Variants of a nanobody against an MSP domain-containing protein

The target was an MSP domain-containing protein from Strongyloidea.

Target sequence: MGIIWHQRVAAYISPLCSVVFEADGGCVQFTLTNTGMTDLVYKIKSTNNKDYRFKNVYGFVNAGTKLNIEITRTKAAPKNDKFVVQYAPAPPGVKDPQAACKSMSPLGEISIGLHAVP

Starting nanobody, numbered sequentially rather than by an antibody scheme: DVQLVESGGGLVQPGGSLRLSCAASGFSISGYLMGWFRQAPGKEREFIGAINADGGGASYAVSEKGRFTISRDNSKNTLYLQMNSLRPEDTAVYYCAASRKDYFSVEEDEYNYWGQGTLVTVSS

Here is the predicted structure of the unmutated complex.
């Protein structure tokens, strides 16, 4: 217990920069990976809530685990958008991720592009 | 001085319509995501909807069920809320707010500037 690594990168996804959809729509899996030693709670916010749906906008990614999040795009004109993942240490004893996020003071924020190609 | 001032509130009968305005001064809204919130008597302030800086997209709370439309006129530095099919439960003080974020948020702490509010009463 002598060295504590800040593994905030551990909540980042692959690819780091963007998720690409066809403009006609589709479903893509997006992975949050926590390689750190702290359980995390997350919330997702988007620049385009009309064309994109996130299956779980709140959740936990416990230390050393990963979580797949389904993103669905409806048919719409090609447009460049983004979403952010805000994350913080999970409060002890809170089982509902939406409740855990109400008093969240985010430790970090990841910005991911949402790109649609014709 | 940065200021947001809501206007257009008043008494309206159920089923009626009302258009609120929010005039900004001391800054340009053209670079800001603009939002509407409301606070009914005895309740917490709640998100209604927001519109992005270029006006290309808006996001609405599910509770309004498509009755409200947010628009902006950056040349007049003004945000609007068109409310249709009004119900007694829409009675509240309505607030406009501006955020430096480019993503939509229901959270009050992500909005940087707030108006003082305008009262809307829906009653027969």
């Amino acid at each position: 217990m002598g060295i504590i690594w800040h593994q905030r990168v551990a909540a980042y996804i692959s690819p780091l920069c963007s998720v690409v959809f066809e403009a006609d729509g589709g479903c893509v899996q997006f992975t949050l990976t926590n390689t750190g030693m702290t359980d995390l709670v997350y919330k997702i916010k988007s620049t385009n809530n009309k064309d994109y749906r996130f299956k779980n906008v709140y959740g936990f990614v416990n230390a050393g685990t990963k979580l797949n999040i389904e993103i669905t795009r409806t048919k719409a004109a090609p447009k460049n958008d983004k979403f952010v993942v805000q994350y913080a240490p999970a409060p002890p004893g809170v089982k509902d991720p939406q409740a855990a996020c109400k008093s969240m003071s985010p430790l970090g924020e990841i910005s991911i592009g949402l790109h649609a190609v014709p | 001085d940065v200021q947001l001032v809501e206007s257009g509130g008043g008494l309206v009968q159920p089923g009626g319509s009302l258009r609120l305005s929010c005039a900004a001064s001391g800054f340009s809204i053209s670079g800001y995501l603009m939002g509407w919130f409301r606070q009914a008597p005895g309740k917490e302030r709640e998100f209604i909807g927001a519109i992005n800086a270029d006006g290309g997209g808006a996001s609405y709370a599910v509770s309004e069920k498509g009755r409200f439309t947010i628009s902006r006129d950056n040349s007049k530095n003004t945000l609007y809320l068109q409310m249709n099919s009004l119900r007694p439960e829409d009675t509240a003080v309505y607030y406009c707010a501006a955020s430096r974020k480019d993503y939509f948020s229901v959270e009050e702490d992500e909005y940087n500037y707030w108006g003082q509010g305008t009262l809307v009463t829906v009653s027969s």

All structures and binding effects described here were predicted by computation, and none was measured.

The first trial changed S to Y at position 59, in the binder's CDR2 loop. This greatly reduced predicted binding relative to the reference, meaning the best design so far, here the starting nanobody. S59 had formed a hydrogen bond with target N49, whereas the variant could not be placed reliably on the target. The aromatic ring may have been too bulky for this spot.

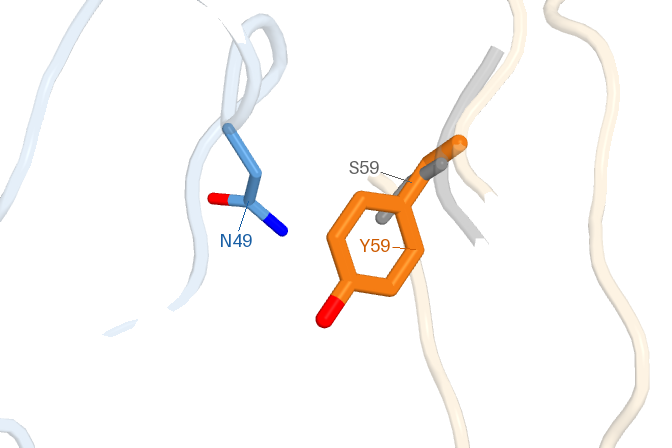
S to Y at position 59, with the old side chain in gray, the new one in orange and target N49 in blue. Each close-up shows one of several predicted models, with close polar atoms joined by dashes; some don't hold up in repeat predictions, and the text doesn't count them.

Trial 2 changed E to Y at position 107, in CDR3, and computed binding deteriorated sharply. E107 had formed salt bridges with target K43 and K45, and with tyrosine no convincing complex emerged. These lysines probably needed a negatively charged partner.

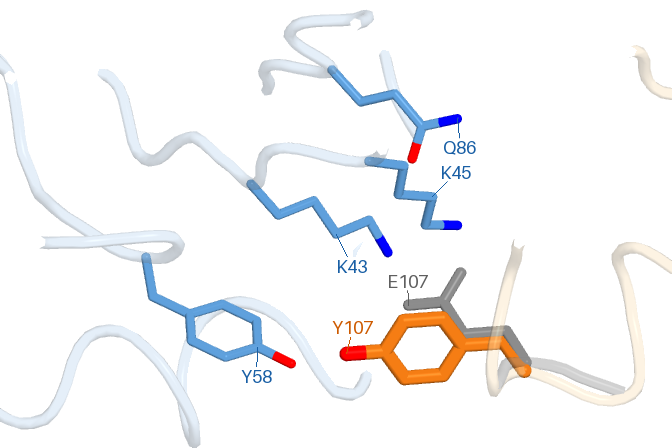
E to Y at position 107, overlaid on the reference pose near target K43, K45, Y58 and Q86.

Trial 3 combined S to Y at position 59 with Y to R at position 103, in CDR3, and modelled engagement with the target faded markedly. Y103 had rested against target K45, S46 and V84 while hydrogen bonding to Q86 and E109. The variant's placement was uncertain, and since tyrosine at 59 had been damaging alone, the arginine's share was unknown.

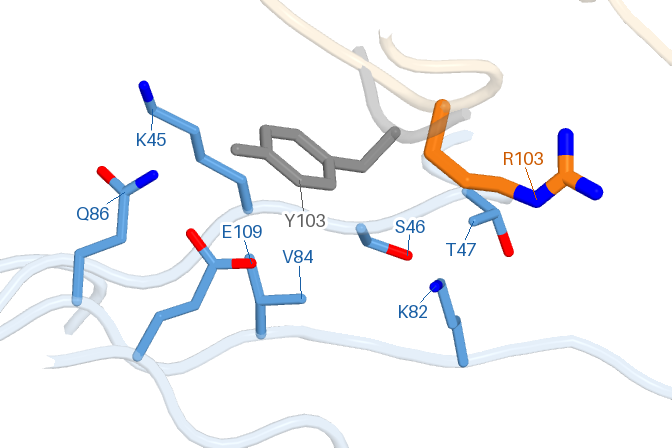
Y to R at position 103, overlaid on the reference pose near target residues including K45, V84, Q86 and E109.

With Y to F at position 103 in place, in trial 4, predicted binding fell steeply. Phenylalanine kept the ring and removed only the hydroxyl, yet no dependable binding arrangement was found. This suggested that packing alone was insufficient, and that the hydroxyl's bonding to target Q86 and E109 mattered.

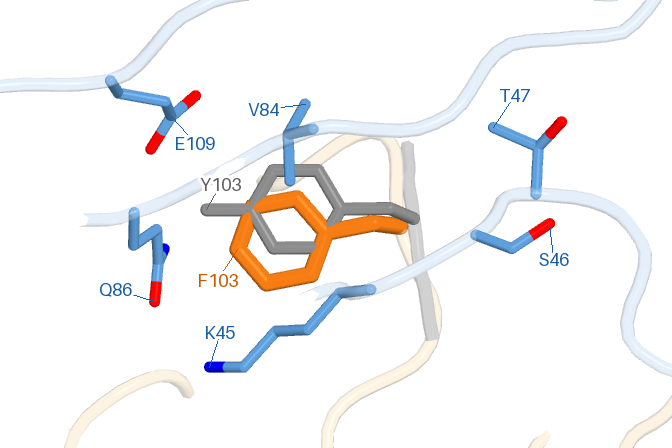
Y to F at position 103, superimposed on the reference pose beside target K45, S46, T47, V84, Q86 and E109.

In trial 5, the variant with S to K at position 59 and Y to R at position 103 lost much of its predicted affinity. Its contacts could not be established. Both mutations replaced hydrogen-bonding residues with positive charges facing a lysine-rich surface, so repulsion was plausible, though neither was tested alone.

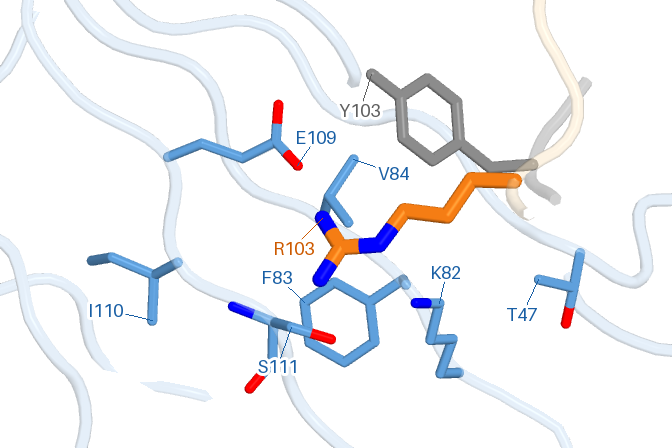
Y to R at position 103, laid onto the reference pose near target residues including T47, K82, V84 and E109.

Under D to Q at position 102 and E to D at position 107, the CDR3 mutations of trial 6, the modelled interface became far weaker. D102 had paired with target K82, and E107 with target K43 and K45. Glutamine removed a charge, while aspartate kept one on a shorter side chain. No trustworthy structure resulted, and this trial alone could not separate their effects.

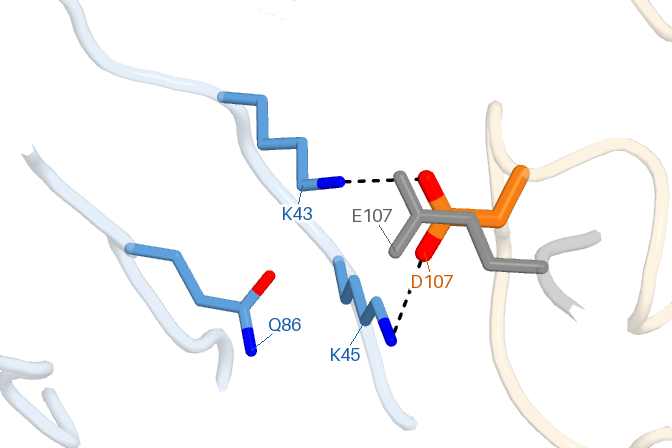
E to D at position 107, with target K43, K45 and Q86.

Trial 7 changed E to Y at position 110, in CDR3, which greatly reduced expected binding. E110 had made a salt bridge with target K45 and a hydrogen bond with Q86, despite lying near the target's negative E109. The variant had no well-defined position on the target. Losing those attractions apparently outweighed any relief from repulsion.

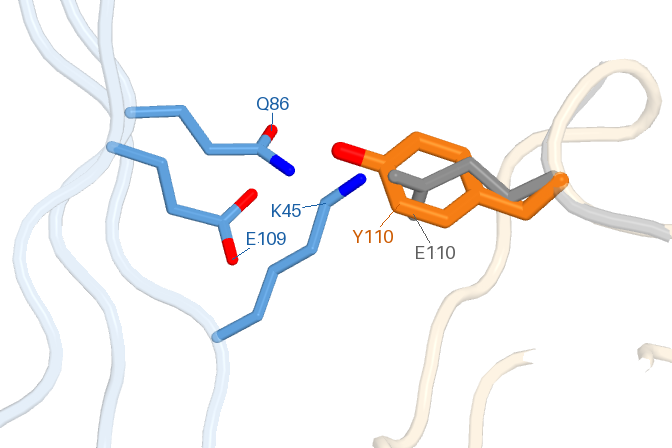
E to Y at position 110, overlaid on the reference pose with target K45, Q86 and E109.

For trial 8, S to G at position 105 in CDR3, computed binding deteriorated severely. S105 had leaned on target K45 and hydrogen bonded to it, while the glycine variant gave no reliable complex. Removing the side chain presumably cost these interactions and may also have loosened the loop.

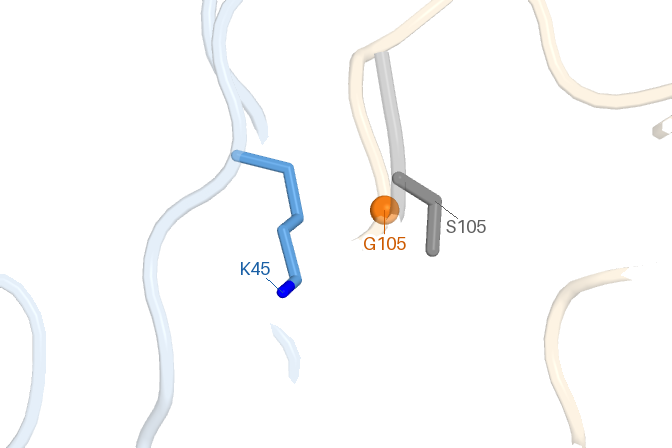
S to G at position 105, beside target K45.

Trial 9, still built on the starting nanobody, changed G to D at position 56, in CDR2, and predicted engagement intensified. Glycine had made no lasting contact, but aspartate formed a salt bridge with K79 in a target loop. The gain probably came from giving this lysine an acidic partner. The variant became the reference.

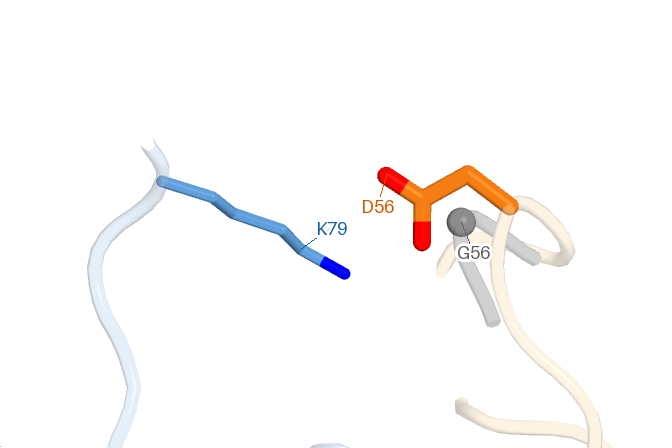
G to D at position 56, beside target K79.

With E to D at position 107 added in trial 10, modelled binding rose, and the mutation was carried forward. D107 kept the salt bridges to target K43 and K45, although it no longer packed against K43. The shorter, less flexible side chain may have held its charge in a better position. This pointed to glutamine at 102 as the likelier problem in trial 6, though that variant had lacked D56.

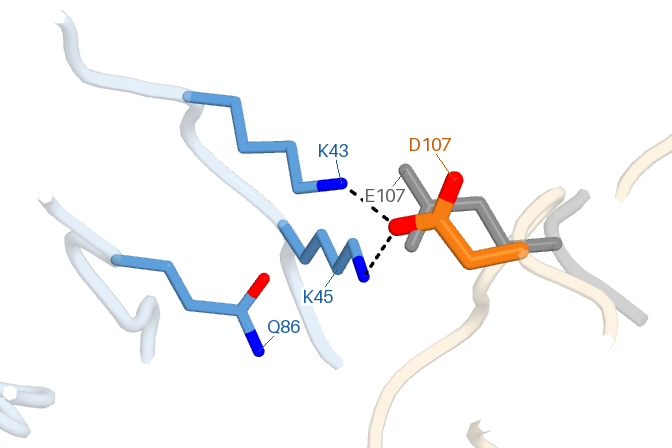
E to D at position 107, shown with target K43, K45 and Q86.

In trial 11, the variant with S to I at position 59 lost a great deal of computed affinity. Serine had both touched and hydrogen bonded to target N49, and with isoleucine the binding geometry became uncertain. A nonpolar side chain that branches close to the backbone may have fitted poorly against this polar residue.

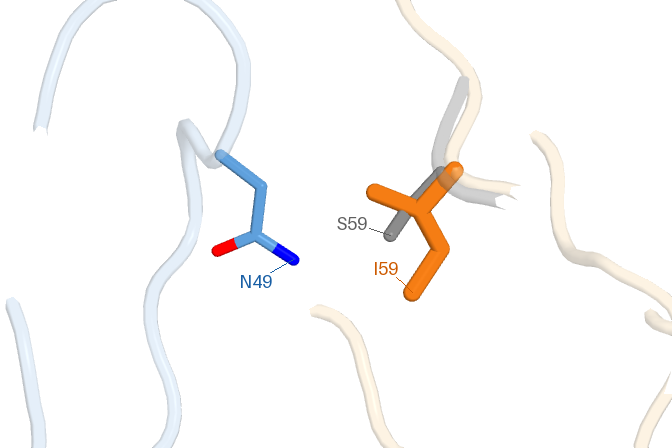
S to I at position 59, superimposed on the reference pose next to target N49.

Under E to D at position 110, in trial 12, the predicted interface became weaker. D110 retained the salt bridge to target K45 and was no longer close to target E109, but it lost the hydrogen bond to target Q86. The same shortening that had helped at 107 thus seemed to leave this side chain short of a useful partner, and E110 stayed.

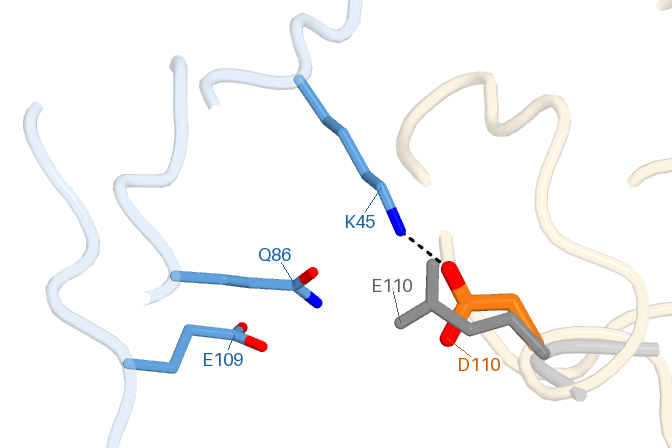
E to D at position 110, with target K45, Q86 and E109.

Trial 13 introduced G to D at position 57 and A to T at position 58, both in CDR2, and together they improved predicted binding. Neither original residue had touched the target consistently. D57 now lay against target N49 and K50 and hydrogen bonded to their backbone, while the backbone of T58 bonded to N49.

Nearby, binder D56 gained a backbone hydrogen bond and a salt bridge with target K50, and binder F104 settled against target N49, although S59 lost its hydrogen bond to that residue. The pair appeared to seat CDR2 more closely on this target loop, but neither mutation could be credited alone. Both entered the reference.

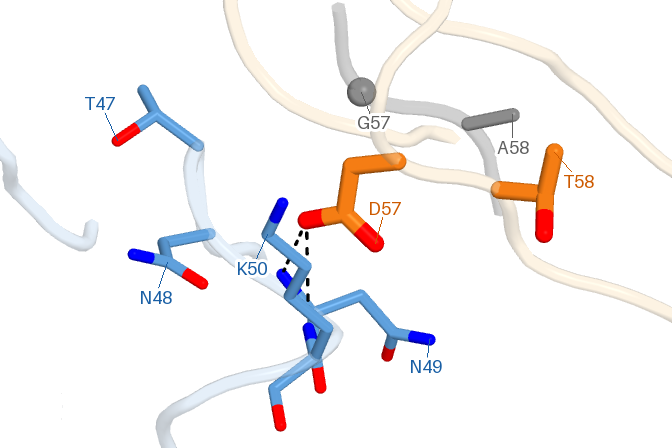
G to D at position 57 and A to T at position 58, with target T47, N48, N49 and K50.

Trial 14 paired S to Q at position 59 with D to Y at position 102, and computed binding deteriorated drastically. S59 had rested on target N49, while D102 had contacted target T47 and formed a salt bridge with K82. The new complex was too uncertain to interpret. As in trial 6, losing the acid at 102 was a possible cause.

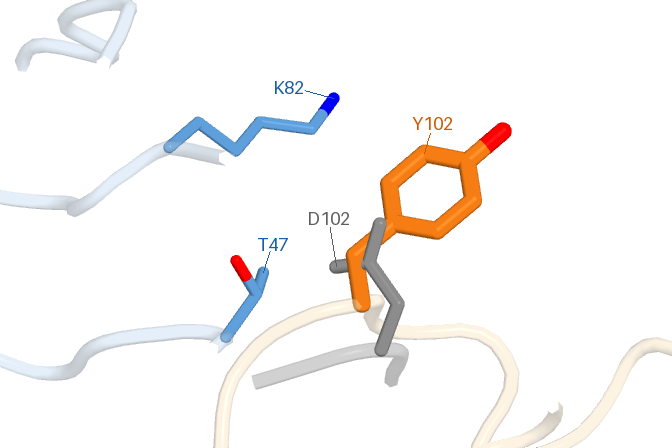
D to Y at position 102, with target T47 and K82.

Trial 15 changed D to Y at position 56, and modelled engagement faded. Tyrosine lay against target K50, D51 and K79 and hydrogen bonded to D51, but gave up the salt bridges with K50 and K79. Binder T58 also lost its hydrogen bond to target N49, and F104 its packing there. Charge pairing seemed more valuable here than added bulk, so D56 remained.

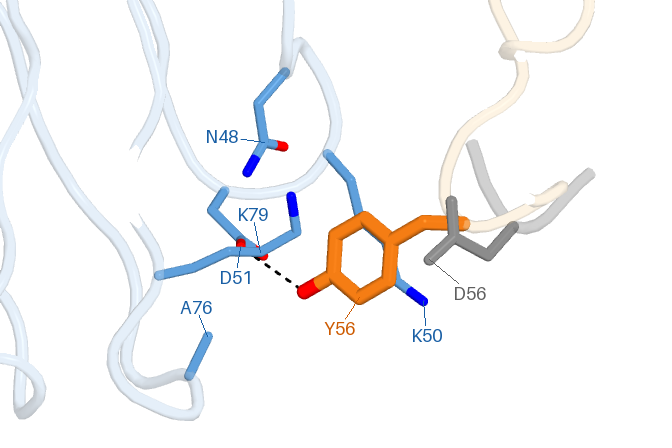
D to Y at position 56, with target N48, K50, D51, A76 and K79.

With S to Q at position 59 alone, in trial 16, predicted binding stayed about level, and the reference kept serine. Glutamine rested against target N49 as serine had. A flexible polar side chain was therefore tolerated, at least once serine's hydrogen bond had gone, which implicated tyrosine at 102 in the loss in trial 14.

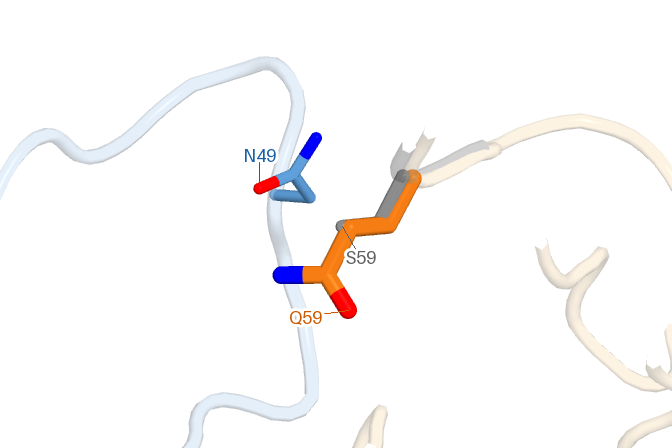
S to Q at position 59, beside target N49.

In trial 17, the variant with D to L at position 57 and Y to D at position 103 lost much of its expected affinity. No credible bound structure was obtained. Leucine could not reproduce D57's hydrogen bonding to the backbone of target N49 and K50. Aspartate lacked the ring that had covered target K45, S46, T47 and V84, and the hydroxyl that had reached Q86. Either mutation, or both, could have been responsible.

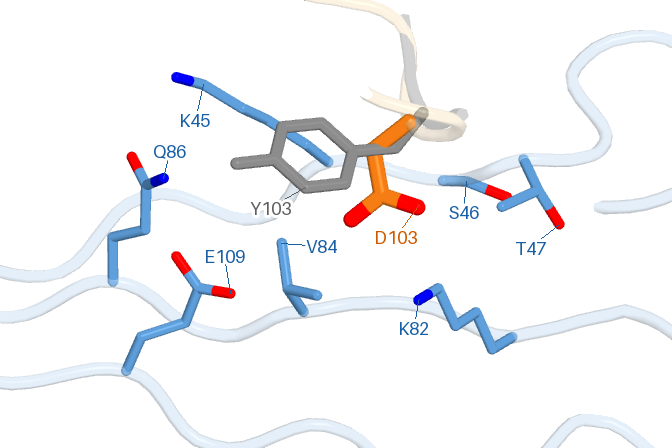
Y to D at position 103, overlaid on the reference pose near target residues including K45, T47, V84 and Q86.

The highest-ranked design was the reference from trial 13, predicted to bind far better than the starting nanobody. It carried G to D at positions 56 and 57, A to T at position 58 and E to D at position 107, and its interface was modelled with confidence.

Final sequence: DVQLVESGGGLVQPGGSLRLSCAASGFSISGYLMGWFRQAPGKEREFIGAINADGDDTSYAVSEKGRFTISRDNSKNTLYLQMNSLRPEDTAVYYCAASRKDYFSVDEDEYNYWGQGTLVTVSS

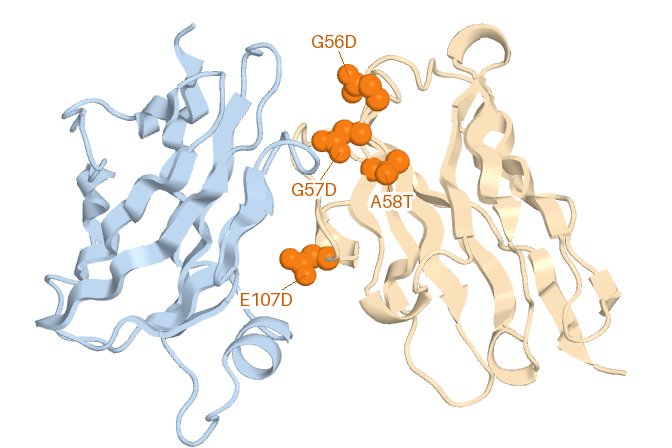
The whole final complex, with the target in pale blue, the binder in pale orange and the side chains that differ from the start as orange spheres.

Overall, the predictions favored a binder that met this target's lysines with acids of suitable length. In CDR3, these were D102 for target K82, the short D107 for K43 and K45, and the longer E110 for K45 and Q86. They also favored tyrosine at 103, hydroxyl included, and serine at 105 against target K45. Binder F104, never varied, paired its backbone with that of target S46.

In CDR2, the predictions favored D56 for target K50 and K79, the D57 and T58 pair along the target loop at N49 and K50, and a polar serine or glutamine at 59. The changes to avoid were swapping interface acids for neutral residues, shortening E110, removing the hydroxyl of Y103 or the side chain of S105, and placing tyrosine or isoleucine at 59. Added positive charges also fared poorly in the models, though they were tried only in combinations.